Client: The target is the archaeal hydrogenase maturation peptidase HycI.

Target sequence: MKILMGIGNELRGDDAIGIYVAKNFKKKGWHVIQAGQVPEDFTSEIKKLRPELLVLVDAALMGLEPGEIRIVPVEKIPTVAFSTHGMPLSFFIHYVEDFVEKVVLIGIQPEQMEFGMKISPRVMKSAQWLLSILSEERWEEINTL

Starting binder: VSKENLTPRQRRRFERERRRLRRIAKRELRLQDRLVARGEITPEQRARSEAVMRVLVERLALQ

A model of the two together, with the target as the first chain:
């Protein structure tokens, strides 16, 4: 079985995009977690499920054009700003790798993350593309950062 | 779960998990030290990561 975990803040524009993806993803054999800004609160659930694949989706400041999507390698994670509260996602990933066969972190470059703003059109379009990729498991179409 | 309420078996598991998580955190901090040296992150970011991980190690070891 597989897990999709959405990370983000629904009150801050494009910072909601990981949650949007999680809310709109449905596929047999997948379990979906809306983690908000605290993926570390869900480690017990992940440990119990022992998924073969854990996919994390978050807004990521990667220095790219808005809407760009990348798989973020573990070693690059500390140079990228994510929606967590200073918790290093690389630490989280290294911890869960003891009970998850494969972990993939997908970053979506935001356009704006101001309080009260909605998800921007470019980022929304990219998230909709990502949903089709995830549903069809076309991993080769996502570039690595 | 409070560590004051652990059985002896649960305490042995907690101590083992805490050591493991501390090794993971140390590995992460060594990576971050290299990134600070290259100017890719700030010393303040590295210090924040250490502080957050210190709390998380204790919490996760109780799970």
């Amino acid at each position: 079985m597989k897990i999709l975990m959405g990370i983000g803040n629904e009150l801050r524009g494009d910072d909601a995009i990981g949650i949007y993806v999680a809310k709109n993803f449905k596929k047999k054999g997948w379990h979906v977690i809306q983690a908000g800004q605290v993926p570390e609160d869900f480690t017990s659930e992940i440990k119990k499920l022992r998924p073969e694949l854990l996919v994390l989706v978050d807004a990521a400041l990667m220095g790219l054009e808005p809407g760009e999507i990348r798989i973020v390698p573990v070693e690059k994670i500390p140079t990228v700003a994510f929606s967590t509260h200073g918790m290093p996602l690389s630490f989280f990933i290294h911890y869960v790798e003891d009970f998850v066969e494969k972990v993939v972190l997908i970053g979506i470059q935001p356009e704006q993350m101001e309080f009260g703003m909605k998800i921007s059109p470019r980022v929304m379009k990219s998230a909709q593309w990502l949903l089709s990729i995830l549903s069809e498991e076309r991993w080769e179409e996502i570039n690595t950062l | 779960v409070s560590k004051e309420n652990l059985t002896p078996r649960q305490r042995r598991r907690f101590e083992r998990e805490r050591r493991r998580l501390r090794r993971i955190a140390k590995r992460e901090l060594r990576l971050q030290d290299r990134l600070v040296a290259r100017g890719e992150i700030t010393p303040e970011q590295r210090a924040r990561s250490e502080a957050v991980m210190r709390v998380l190690v204790e919490r996760l070891a109780l799970q």

All structures and outcomes here are computed, not measured.

The first mutant is V52I+L60I. Binder V52 touches target G86 and M87, while L60 rests on target F91 and Y95. What happens?

Consultant: Predicted affinity increases, and this becomes the parent. I52 keeps the same partners, while I60 keeps only Y95. Binder L21 now reaches target F91, and binder E17 gains a salt bridge to target K47 and a hydrogen bond to Y95. The helices may sit better, though neither swap can be credited alone.

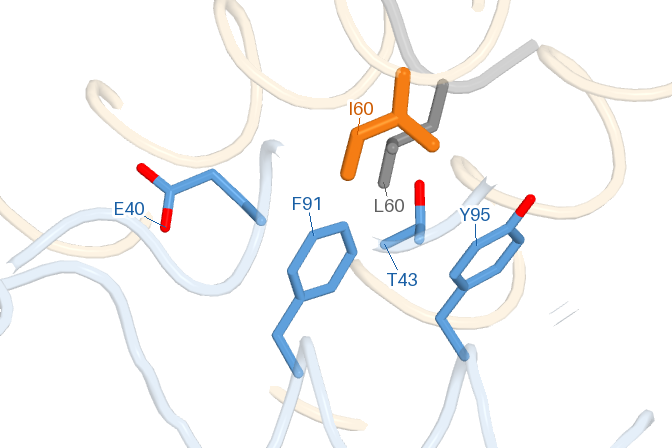
L60I near target F91 and Y95, with the old side chain gray, the new one orange and target residues blue. Here and below, any dashes link polar atoms that lie close in one sampled model; the text counts only contacts that most of the models share.

Client: What about E40L+I52V+I60V? The binder's E40, in its loop, grazes target T79, while I52 meets target G86 and M87, and I60 meets target Y95.

Consultant: Computed binding goes down sharply, so the parent stays. No reliable complex emerges. Shortening two side chains on the second helix may loosen its fit, but the loop swap could also matter.

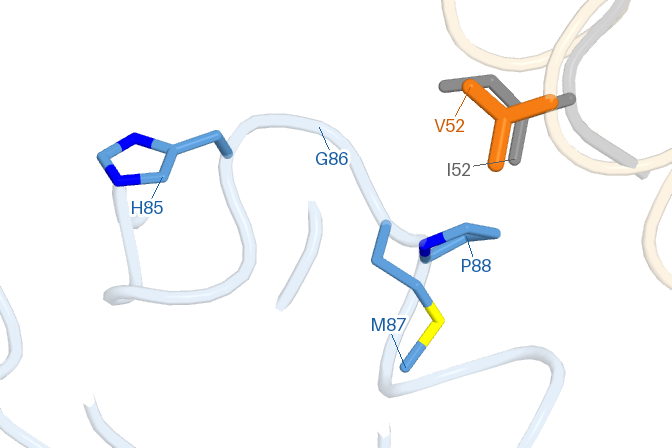
I52V beside target G86 and M87.

Client: And R13Q+R27L? On the first helix, R13 lies near the similarly charged target K47, and R27 leans on target H94.

Consultant: Predicted affinity is about unchanged, and neither swap is kept. Neither new residue holds a steady target contact. Relief from repulsion may offset the lost contact, or both positions may matter little.

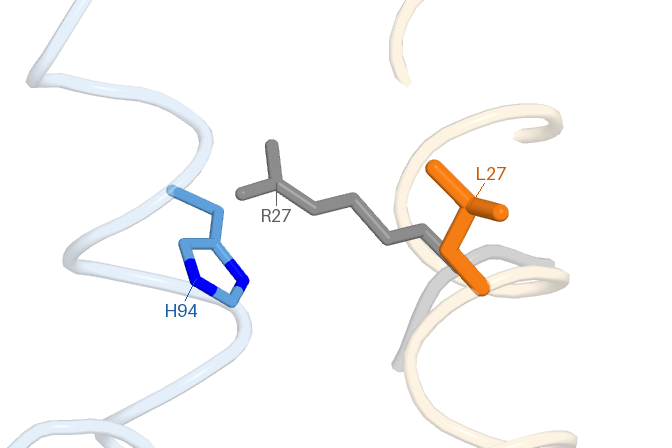
R27L beside target H94.

Client: In I24L+Q32F+E40T, I24 starts against target F91, H94 and Y95, Q32 against target P78, and binder E40 just within reach of target T79. How does it fare?

Consultant: It roughly matches the parent in silico and is set aside. L24 loses H94, F32 shifts to target P88, and T40 still grazes T79. Gains elsewhere, including a hydrogen bond from binder E28 to H94, seem to balance the losses.

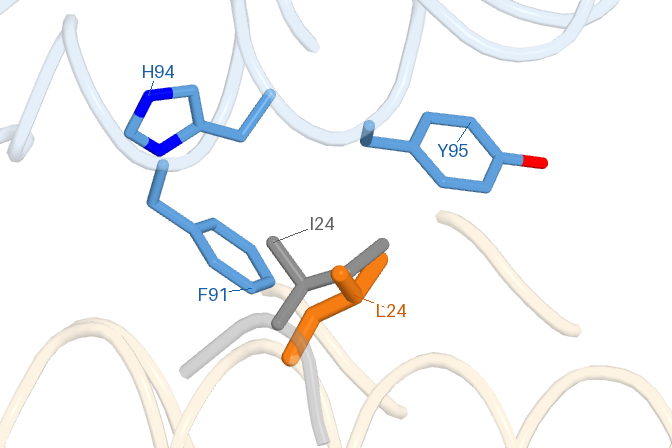
I24L among target F91, H94 and Y95.

Client: What does E17D do? E17 pairs with target K47 and hydrogen-bonds to target Y95.

Consultant: Computed binding holds about level, and the parent keeps E17. The shorter aspartate retains the salt bridge but loses the hydrogen bond, suggesting that this bond adds little.

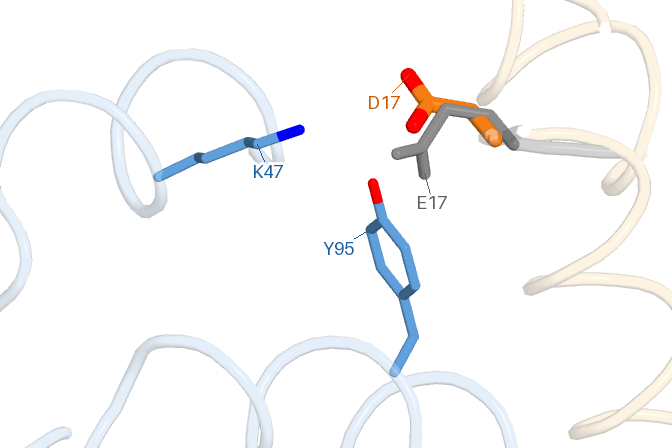
E17D near target K47 and Y95.

Client: Next is R27Y+L35Q. R27 contacts target H94, and L35 covers target P78 and T79.

Consultant: This mutant underperforms in silico and is dropped. Y27 still meets H94, but Q35 only brushes P78, and binder L31, Q32 and I41 lose contacts with that patch. Replacing leucine with a polar amide probably disrupts the cluster, though that swap is not isolated.

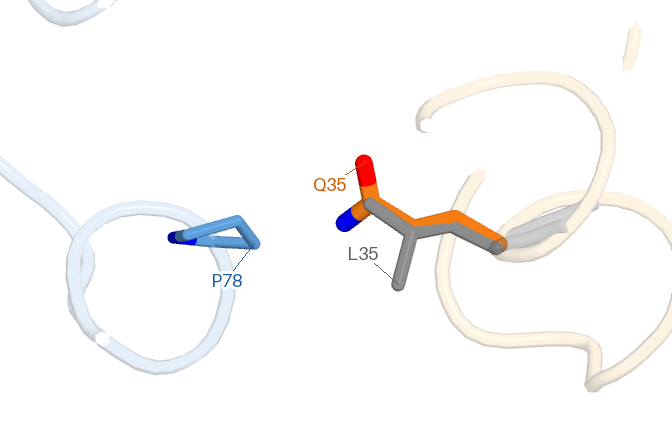
L35Q near target P78, with the old binder laid onto the new pose.

Client: What about L56A? On the second helix, L56 nestles against target E40, M87 and F91.

Consultant: Predicted affinity decreases, so leucine stays. Alanine hardly reaches M87 and F91, and a new contact between binder I60 and target E40 does not compensate. Leucine's nonpolar bulk appears to be needed to fill this space.

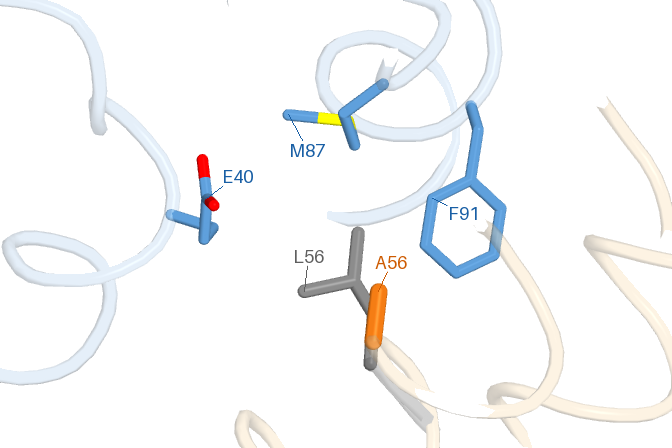
L56A facing target E40, M87 and F91.

Client: And L35Y+L56N? L35 sits on target P78 and T79, and L56 on target E40, M87 and F91.

Consultant: Computed binding goes down, and both swaps are discarded. Y35 keeps only P78, while N56 keeps only target E40. Polar asparagine seems a poor partner for methionine and phenylalanine, and tyrosine may fit its own site awkwardly, since binder L31 and Q32 lose P78.

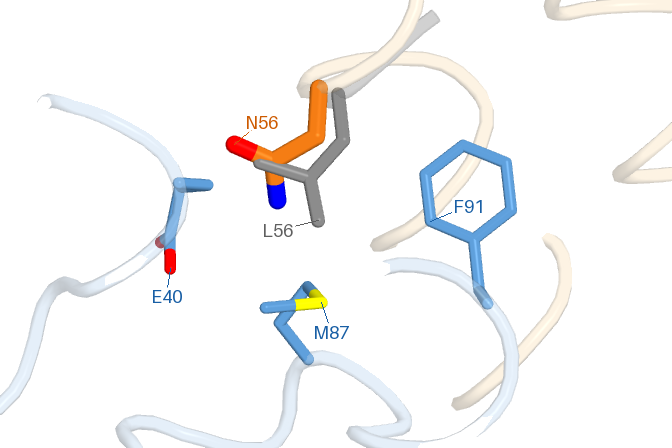
L56N near target E40, M87 and F91.

Client: How does R27L+L56R do? R27 lies against target H94, and L56 against target E40, M87 and F91.

Consultant: It underperforms badly in silico, leaving the parent in place. There is no dependable bound structure. Since R27L was tolerated alongside R13Q, the likelier cause is arginine's charge in a largely nonpolar site, despite the nearby target glutamate.

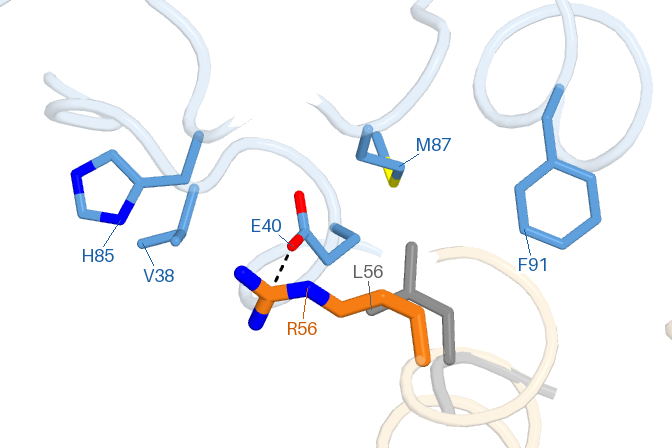
L56R among target V38, E40, M87 and F91.

Client: Take R27K+E28D+R59K. R27 touches target H94, E28 hydrogen-bonds to target S90, and R59 forms a salt bridge with target D41.

Consultant: Computed binding goes up, and all three swaps enter the parent. D28 hydrogen-bonds to target S90, H94 and the backbone of F91, fitting closely against each. K27 only skims H94, and K59 preserves the salt bridge. The shorter acid plausibly places its carboxylate better, but its share cannot be separated from that of the lysines.

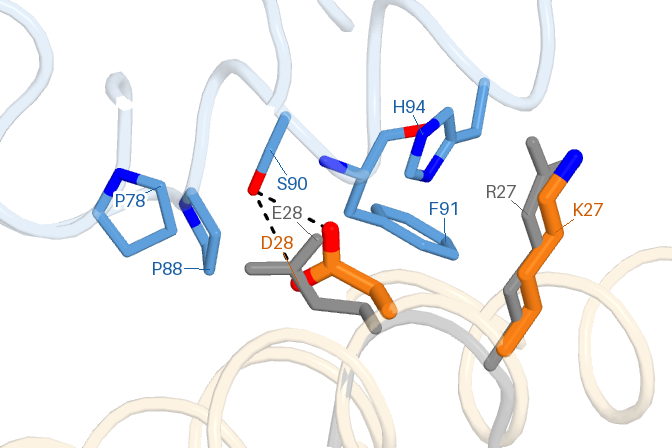
E28D and R27K near target S90, F91 and H94.

Client: What follows from R20P+K27H? R20 forms a salt bridge with target D98 and lies near target K47, while K27 lightly touches target H94.

Consultant: Predicted affinity decreases, and the parent stands. H27 settles against H94, but P20 has no lasting target contact. Losing the salt bridge probably hurts, and proline may also distort the first helix.

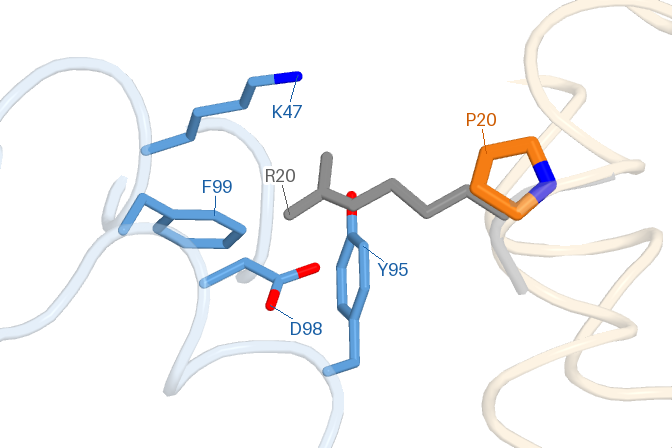
R20P near target K47, Y95 and D98.

Client: Then comes E17V+I24F+L56K. E17 engages target K47 and Y95; I24 meets target F91, H94 and Y95; L56 meets target E40, M87 and F91.

Consultant: Computed binding goes down steeply, and nothing is kept. With no credible complex to inspect, the lost salt bridge, crowding by phenylalanine and a buried lysine charge all remain possible causes.

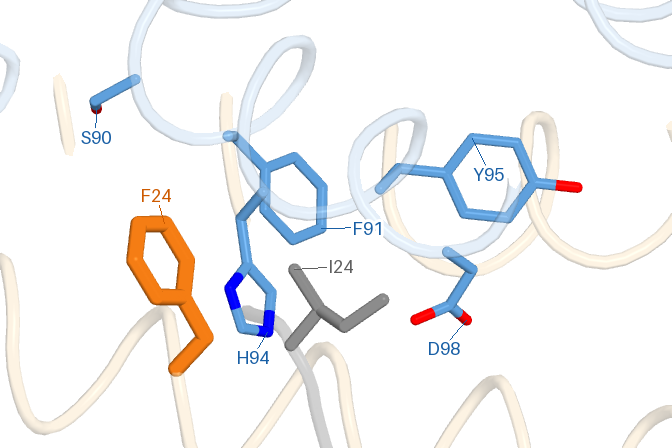
I24F beside target F91, H94 and Y95.

Client: What about D28E+Q32E? D28 hydrogen-bonds to target S90, H94 and the F91 backbone, and Q32 rests on target P78.

Consultant: Predicted affinity decreases greatly, so the parent remains. E28 keeps the bonds to S90 and H94 but loses the backbone bond. E32 scarcely reaches P78, and binder L31 loses target E75 and P78. Since earlier parents accommodated E28, the added charge at 32 may contribute substantially.

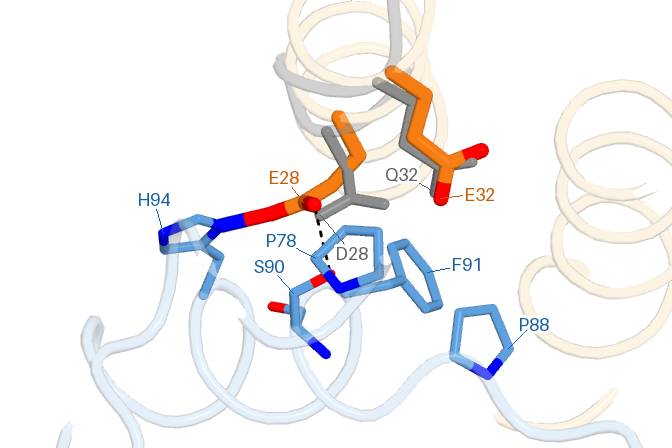
D28E and Q32E near target P78, S90, F91 and H94.

Client: And I24A by itself? I24 lies against target F91, H94 and Y95.

Consultant: This mutant outperforms the parent in silico and replaces it. Alanine still touches all three rings, while binder R20 gains target Y95 and binder I60 gains target T43. A smaller side chain may let the helix settle closer. That would fit the lack of gain with leucine and the drop with phenylalanine, although both came with other swaps.

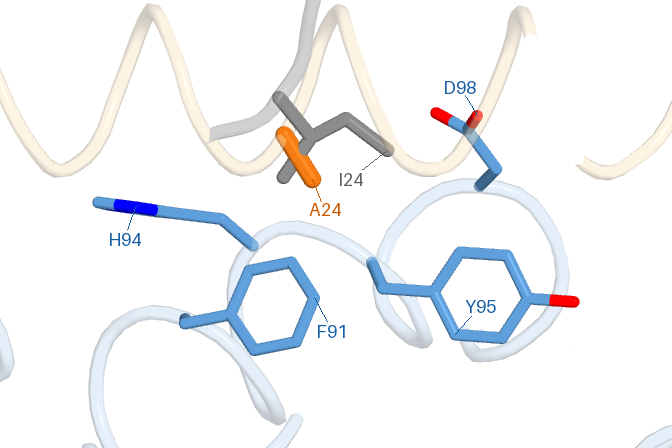
I24A facing target F91, H94 and Y95.

Client: How about L21H+L56R? L21 contacts target F91 and Y95, and L56 contacts target E40, M87 and F91.

Consultant: Computed binding goes far down, and both leucines stay. No trustworthy arrangement is found. The swaps put polar or charged groups around F91, which probably favors nonpolar cover, and L56R also featured in an earlier large drop.

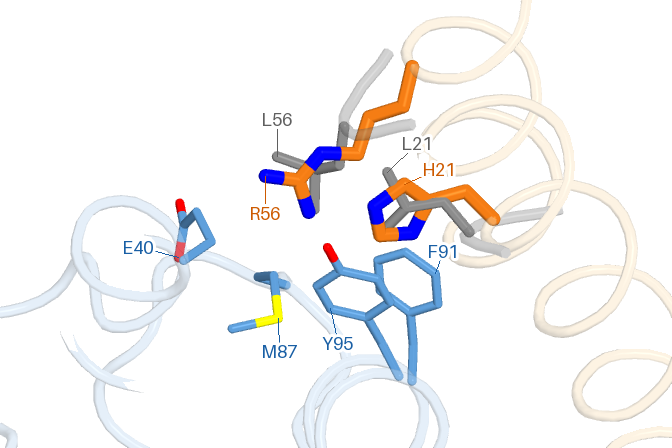
L56R and L21H near target M87, F91 and Y95, with the mutant laid onto the parent's pose.

Client: What does K27R+D28Y do? K27 now touches target H94 and pairs with target E97, while D28 bonds to target S90, H94 and the F91 backbone.

Consultant: It underperforms by a wide margin in silico and is not kept. Its placement on the target is uncertain. Earlier parents carried R27, so suspicion falls on tyrosine, whose large ring is unlikely to reproduce aspartate's compact hydrogen bonding.

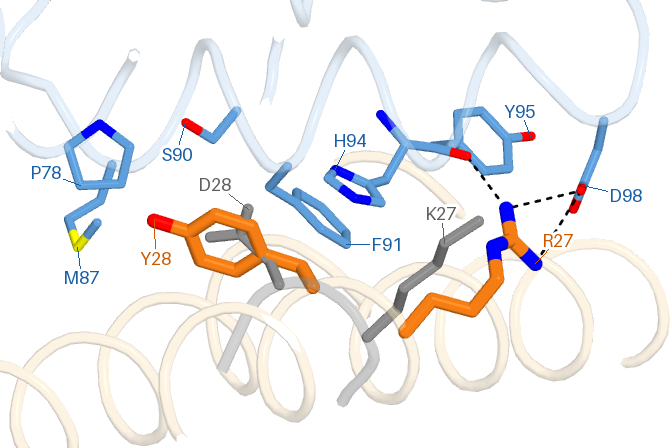
D28Y and K27R near target S90, F91 and H94.

Client: Which design is best overall?

Consultant: The one carrying I24A+R27K+E28D+V52I+R59K+L60I, whose predicted binding is far better than that of the starting binder.

Its sequence: VSKENLTPRQRRRFERERRRLRRAAKKDLRLQDRLVARGEITPEQRARSEAIMRVLVEKIALQ

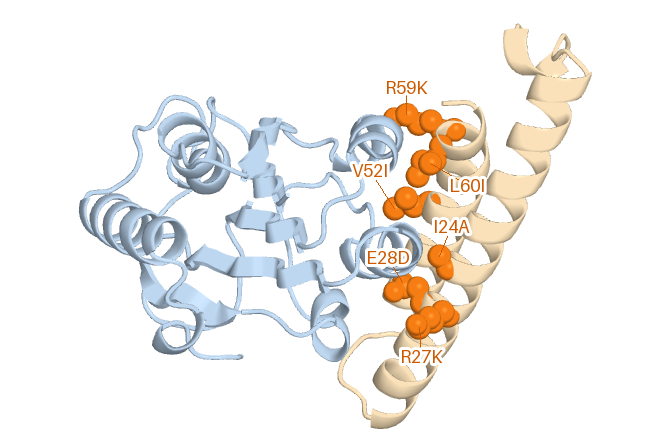
The whole final complex, with the target pale blue, the binder pale orange and side chains that differ from the start as orange spheres.

Client: What does this target want from a binder?

Consultant: The predictions favor nonpolar cover over target M87, F91 and Y95. On the binder, that means leucine at 56 and a small alanine at 24, each supported by a single swap, with L21, M53, V57 and I60 around them and I52 beside target G86. Binder L31, L35 and I41 cover a second patch at target P78 and T79.

They also favor a short acid at binder 28 for target S90, H94 and the F91 backbone. Complementary charges line the edge, with binder E17, R20, K27 and K59 facing target K47, D98, E97 and D41, respectively, though position 27 looks permissive.

They argue against a small, polar or charged residue at binder 56. Less certainly, because the swaps came in combinations, they disfavor proline at 20, bulky rings at 24 or 28, an acid at 32, and more polar replacements for the leucines at 21 and 35.